# Side-chain swaps in a minibinder against a bacterial HPr domain-containing protein

Target, an HPr domain-containing protein: MIEKTFTIKNRLGLHARPAALFVQTSVRHNCKIQVSKVQSGEEIVVNGKSVMGIMMLAAACGEQVKVVLEGADEAAAMKGFEALFQRNFDEE

Starting binder, 94 residues: GISDKENKKNIKEFYKFQEELVFEAYLLDEAYYKFRKEGGSKKEVKKELAKALKAYDKLDKALEKIKESDRKKLKKRVVDFAERYLKAIKKDVN

Modelled complex:
């Protein structure tokens, strides 16, 4: 099991299109993928393979999300997310 | 104020309205992407924006039924994000 925190840098946050790109990355892998928004107080955890789940996070520009991966291909999956966040979901 | 049981019910209703808004926001985002990138209709974006704004209004009103401590957290976590997102698209299509 590995985890990493990423900062949302695209202007509109994790709206539908970035959420879809996130899920496209997720579904290439067999590992369990859980995502939460880093915040004080109550934390919701969503299924990283669900577009609606990712959108329910309401993660805005400047906020952080924690991605938790568990499975045989967790290292490969993490590299995929690192690349996705580095290119800012192909948005400004 | 309201009981803890009633507050839990109102929070569930709030999340139900958030799901409705997320659905409308998904449709809006598809129209907006087409408008910006694929020669899509500005009129179609405005149509989907109107639907999303109606869903936002329901969410904002549902927030008012929730105990103040929970209300502040949900406003900051959910409602403020939705407001910024919708306002940004509204500005871009005007």
């Amino acid at each position: 099991m590995i985890e990493k925190t990423f900062t949302i840098k695209n202007r509109l946050g994790l709206h539908a299109r970035p959420a879809a790109l996130f899920v496209q990355t997720s579904v290439r892998h067999n590992c369990k993928i859980q995502v939460s928004k880093v915040q004080s107080g109550e934390e919701i955890v969503v299924n990283g393979k669900s577009v609606m789940g990712i959108m329910m996070l309401a993660a805005a520009c400047g906020e952080q999300v924690k991605v938790v991966l568990e499975g045989a291909d967790e290292a490969a999956a993490m590299k995929g997310f690192e690349a996705l966040f580095q290119r800012n979901f192909d948005e400004e | 104020g309201i009981s803890d049981k009633e507050n839990k019910k109102n929070i569930k209703e709030f999340y139900k309205f958030q799901e409705e808004l997320v659905f409308e926001a998904y449709l809006l985002d598809e129209a907006y992407y087409k408008f910006r990138k694929e020669g899509g209709s500005k009129k179609e974006v405005k149509k989907e924006l109107a639907k999303a704004l109606k869903a936002y209004d329901k969410l904002d009103k549902a927030l008012e039924k929730i105990k103040e401590s929970d209300r502040k957290k949900l406003k900051k976590r959910v409602v403020d994000f939705a407001e910024r997102y919708l306002k940004a698209i509204k500005k871009d299509v005007n």

The target site includes a polar stretch around His15 and Arg17, a greasy helical patch of Met52, Met55 and Met56, and a loop from Ala58 to Ala60. The binder meets it with helices 1 and 3.

All structures and binding effects here are model predictions, not experimental findings. Each trial alters the best design so far, called the template.

## Trial 1: Leu21 to Tyr

After this helix 1 swap, does the binder hold the target more or less avidly?

Result: Far more avidly, the prediction suggests, and the variant becomes the template. Neither side chain keeps contact with the target. Binder Ala88 gains packing against target Leu12, while binder Asp29 trades hydrogen bonds for packing, which does not clearly explain the gain.

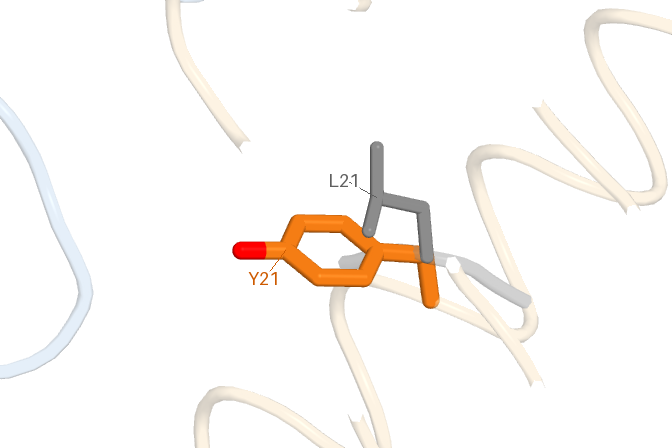
Leu21 to Tyr, old side chain gray and new orange; target residues, blue in other close-ups, are too distant to appear. Dashes in these pictures mark polar contacts in a single prediction; only those that persist from model to model count as bonds in the text.

## Trial 2: Tyr15 to Glu

Should this variant bind better or worse than the template?

Result: Far worse, by prediction. Both side chains only graze target Met56 from helix 1, and binder Phe81 loses target Ala59. A charge may be unwelcome beside the methionine patch.

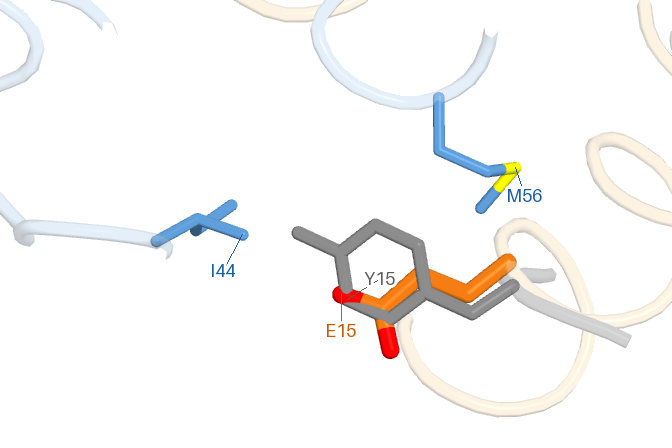
Tyr15 to Glu, with target Ile44 and Met56.

## Trial 3: Glu38 to Tyr and Tyr85 to Ile

Assume both swaps are made. Is binding predicted to drop?

Result: No, it is predicted to rise, and both join the template. On helix 3, Ile85 keeps tyrosine's contact with target His15 and adds target Leu12, a good hydrophobic match. Position 38, on helix 1, has no lasting contact either way. The binder shifts: its Tyr21 hydrogen-bonds to target His15, and its Gln18 and Glu19 move from target Met56 to Met52. Neither swap can be credited alone.

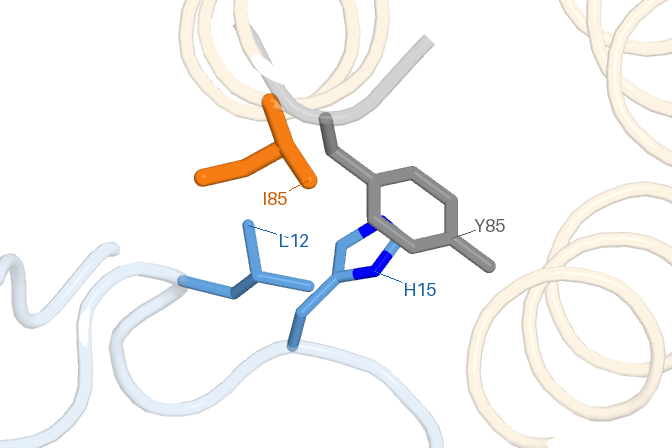
Tyr85 to Ile, with target Leu12 and His15.

## Trial 4: Asp29 to Met and Phe81 to Met

How does this pair affect the thermodynamic favorability of binding?

Result: Predicted favorability falls sharply, and the binder cannot be placed reliably. In the template, Asp29 on helix 1 hydrogen-bonds to target His15 and the backbone of Ala16 and Arg17. Binder Phe81, on helix 3, lies against target Leu14, His15, Ala58 and Ala59. Methionine offers neither carboxylate nor ring, and either loss could be responsible.

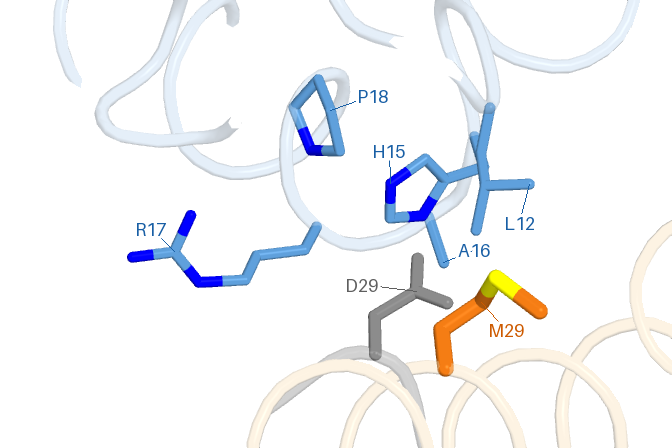
Asp29 to Met, with target His15, Ala16 and Arg17.

## Trial 5: Tyr21 to Met and Arg77 to Met

Do these swaps enhance binding?

Result: No, they greatly reduce predicted binding, leaving no trustworthy arrangement. They remove the tyrosine that hydrogen-bonds to target His15, and the helix 3 arginine that bonds to target Glu42's backbone and rests on Ile44 and Met56. Losing either polar group may matter.

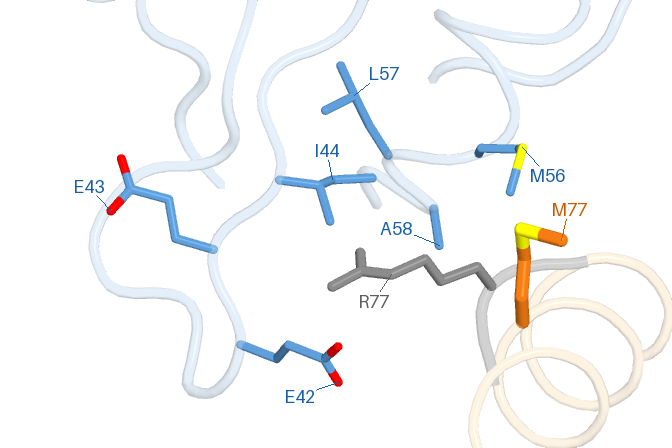
Arg77 to Met, overlaid on the template's pose, with target Glu42, Ile44 and Met56.

## Trial 6: Val22 to Ile

With isoleucine here, is binding more or less avid?

Result: Much less avid in the model, with the binder's placement uncertain. Val22, on helix 1, sits against target Met55. Isoleucine is just one carbon larger, so space is probably tight.

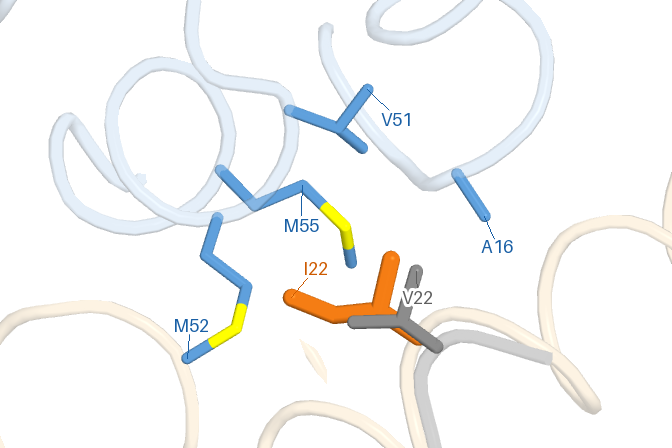
Val22 to Ile, overlaid on the template's pose, with target Ala16, Val51, Met52 and Met55.

## Trial 7: Gln18 to Phe

Suppose you are considering ordering this variant. Does it bind better or worse?

Result: Better; predicted binding improves, and Phe18 joins the template. On helix 1, glutamine touches only target Met52, whereas phenylalanine spans Met52, Met55 and Met56. Binder Tyr15 also settles against target Met56. Flexible, sulfur-bearing methionines pack well around aromatic rings, which likely explains the gain.

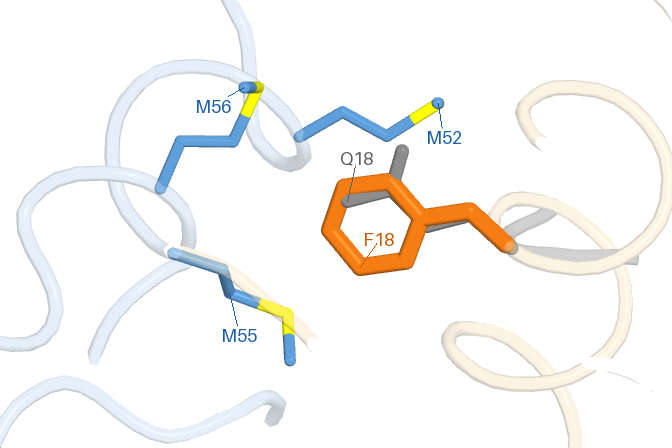
Gln18 to Phe, with target Met52, Met55 and Met56.

## Trial 8: Ala25 to Leu and Phe81 to Tyr

If both are introduced, is binding expected to drop?

Result: Yes, it is predicted to drop steeply. On helix 1, Leu25 presses on target Ala16, which alanine only brushes. Binder Tyr81 hydrogen-bonds to the target backbone at Leu12, Leu14 and Ala59, but loses packing against Leu14 and His15. Binder Ile85 also loses target Leu12. Added bulk at either position may outweigh the new bonds.

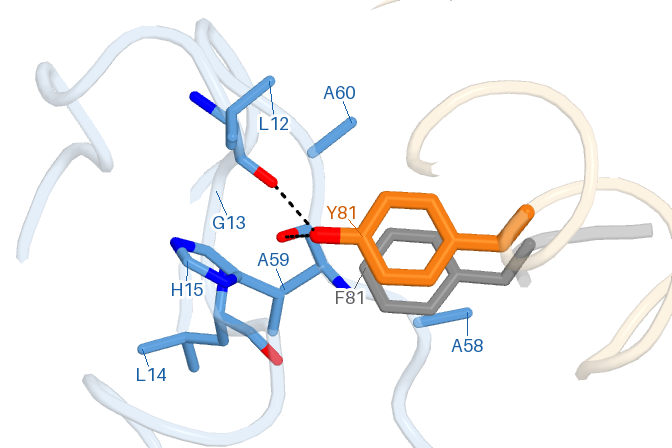
Phe81 to Tyr, with target Leu12 through His15 and Ala58 through Ala60.

## Trial 9: Phe18 to Ser and Leu74 to Glu

What happens to the favorability of binding?

Result: It goes down in the prediction. Binder Ser18 keeps only target Met52. On helix 3, Glu74 meets target Ile44 and Met56, where leucine hardly reaches, while binder Arg77 leaves them and nears the like-charged target Lys37. Losing the ring plausibly contributes, though the swaps are not separated.

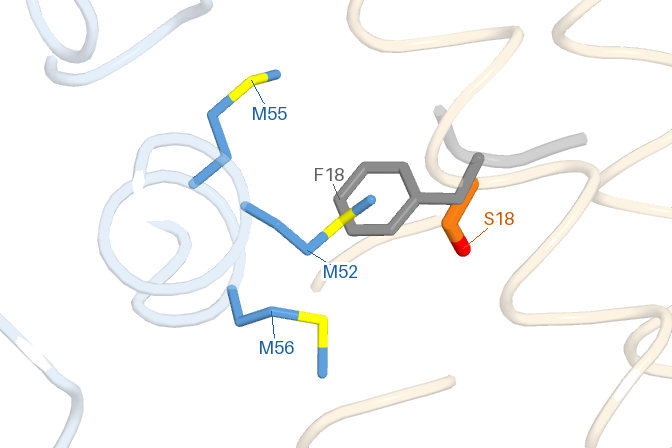
Phe18 to Ser, with target Met52, Met55 and Met56.

## Trial 10: Tyr15 to Phe and Tyr32 to His

Does this helix 1 pair strengthen binding?

Result: No, predicted binding is about the same, and the template stays. Binder Phe15 keeps target Met56 and adds Met52. Binder His32 largely gives up tyrosine's hydrogen bond to target Arg11 and packing against Leu12. The effects may cancel, or both be small.

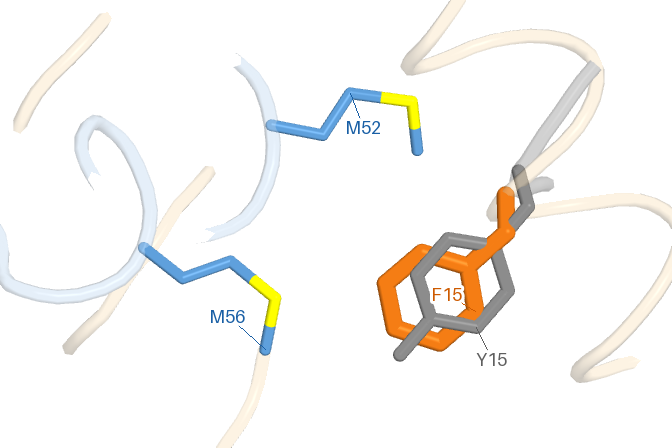
Tyr15 to Phe, with target Met52 and Met56.

## Trial 11: Lys67 to Asn

After this swap, does the binder bind more or less avidly?

Result: Apparently neither; modelled binding looks unchanged. Neither residue engages the target from this loop position.

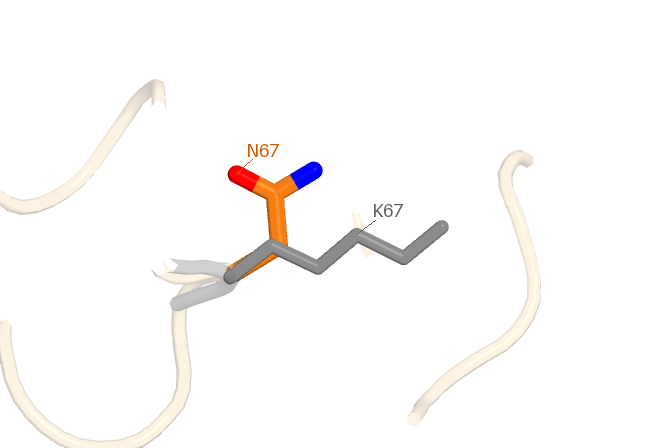
Lys67 to Asn, with no target residue near enough to draw.

## Trial 12: Lys73 to Phe and Ala82 to Asn

Would this helix 3 variant bind better or worse than the template?

Result: Neither; it is predicted to be about the same. Both original residues lack lasting contacts. Binder Phe73 reaches target Ile44 and Met56, and binder Asn82 skims target Met55. Changes elsewhere, including binder Phe81 losing target His15, may offset the added packing.

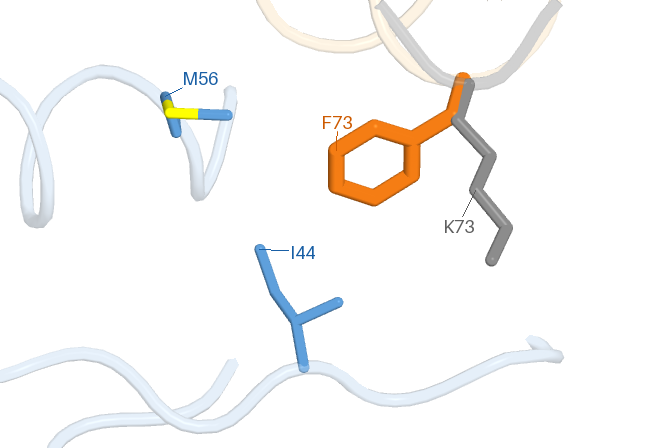
Lys73 to Phe, with target Ile44 and Met56.

## Trial 13: Asp70 to Ser

Assume serine is introduced. Is binding predicted to fall?

Result: No, it is predicted to stay level. This helix 3 position makes no sustained target contact, with or without its charge.

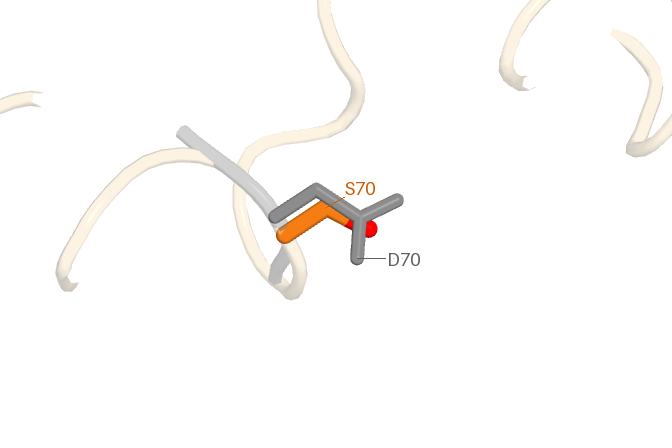
Asp70 to Ser, with no target residue in drawing range.

## Trial 14: Lys43 to Glu

How does this charge reversal affect the favorability of binding?

Result: Computed favorability is essentially unaffected. The position lies on helix 2, outside the interface.

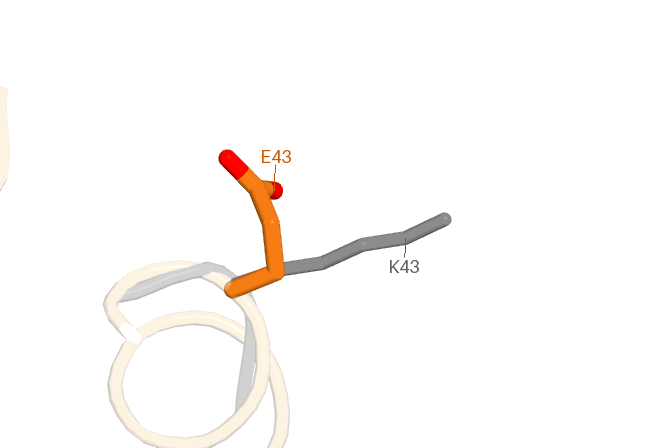
Lys43 to Glu, with the target too distant to show.

## Trial 15: Glu19 to Lys and Lys37 to Arg

Do these helix 1 swaps enhance binding?

Result: No, expected binding is about level. Binder position 19 touches target Met52 with either charge. Binder Arg37 turns a glancing contact with target Asp90 into a hydrogen bond to its backbone, perhaps worth little in competition with water.

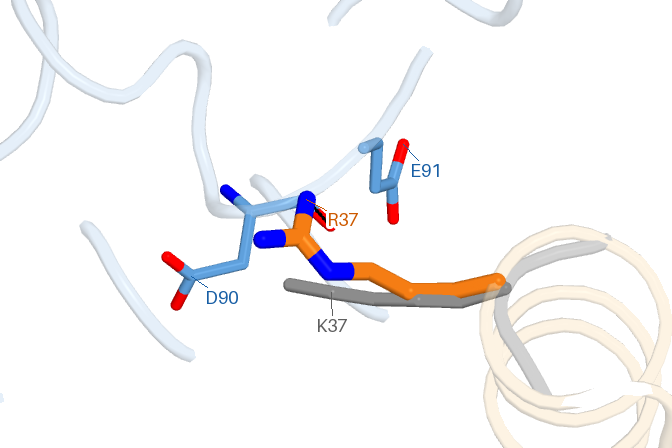
Lys37 to Arg, with target Asp90 and Glu91.

## Trial 16: Lys73 to Phe

With this swap alone, is binding more or less avid?

Result: Seemingly neither, by prediction. Unlike lysine, the ring again meets target Ile44 and Met56. Possibly offsetting this, binder Arg77 approaches target Lys37, and binder Arg36 loses packing against target Glu92.

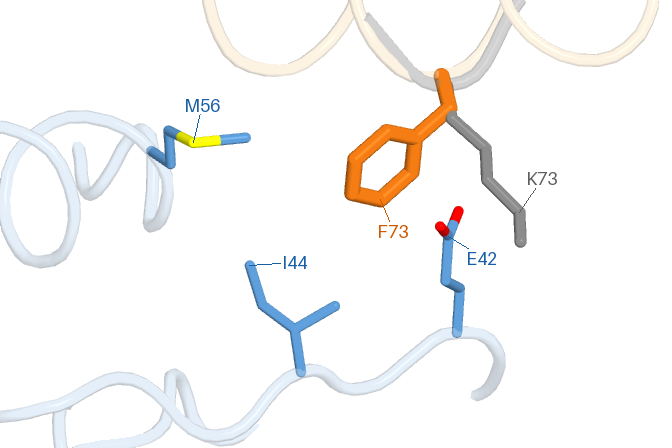
Lys73 to Phe, with target Glu42, Ile44 and Met56.

## Trial 17: Tyr26 to Phe

If you order this variant, should you expect better or worse binding?

Result: Neither; predicted binding holds. Both rings lie against target Ala16, Arg17 and Ala20 from helix 1, so the hydroxyl appears dispensable.

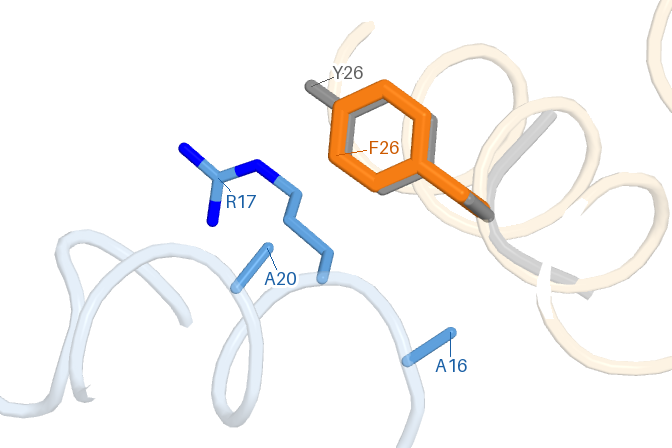
Tyr26 to Phe, with target Ala16, Arg17 and Ala20.

## Trial 18: Tyr32 to Lys

Suppose lysine goes here. Is binding predicted to drop?

Result: Yes, a large drop is predicted, with no dependable complex. Binder Tyr32 hydrogen-bonds to target Arg11 and leans on Leu12. Since histidine is tolerated in Trial 10, the likelier problem is a positive charge beside target Arg11, or the absence of a ring.

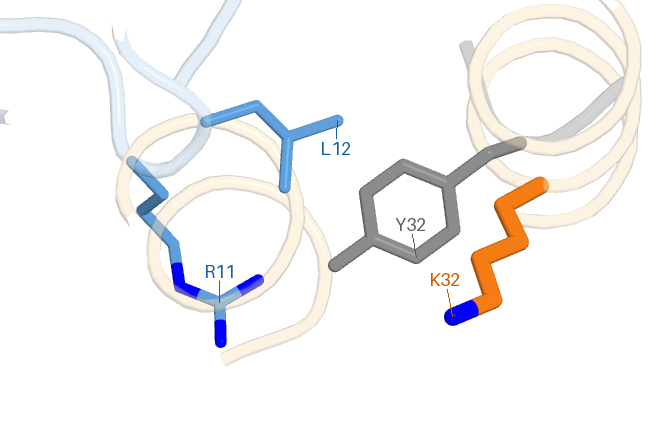
Tyr32 to Lys, overlaid on the template's pose, with target Arg11 and Leu12.

## What this target wants

The best design carries Gln18 to Phe, Leu21 to Tyr, Glu38 to Tyr and Tyr85 to Ile. Its interface is confidently modelled, and it is predicted to bind far better than the starting binder.

Final sequence: GISDKENKKNIKEFYKFFEEYVFEAYLLDEAYYKFRKYGGSKKEVKKELAKALKAYDKLDKALEKIKESDRKKLKKRVVDFAERILKAIKKDVN

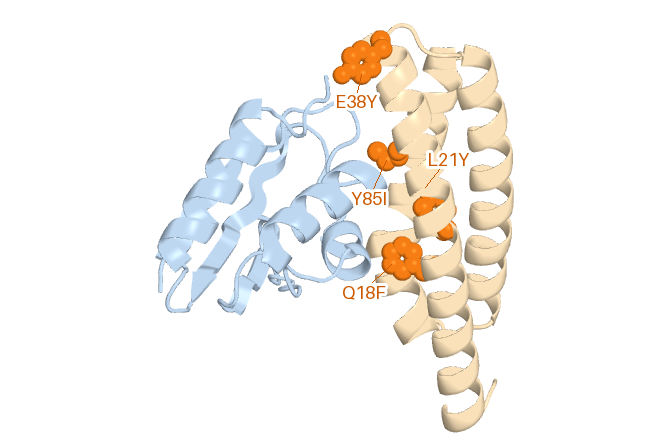
The final complex, target pale blue and binder pale orange, with changed side chains as orange spheres.

Against the target's methionine patch, the predictions favor phenylalanine at binder position 18, an aromatic ring at 15 and compact valine at 22. Around target His15 through Arg17, they favor tyrosine at binder position 21, a ring at 26 and probably hydrogen-bonding aspartate at 29. Binder Tyr32, Phe81 and Ile85 cover the target's loops, and binder Arg77 lies across target Ile44 and Met56. Evidence for positions 29, 77, 81 and 85 comes only from paired swaps. Binder Glu30, Arg36 and Asp92 form untested salt bridges with target Arg17, Glu92 and Arg11, respectively.

The predictions disfavor glutamate at binder position 15, lysine at 32, extra bulk at 22, and enlarging 25 and 81 together. Added contacts from positions 37 and 73 bring no evident gain.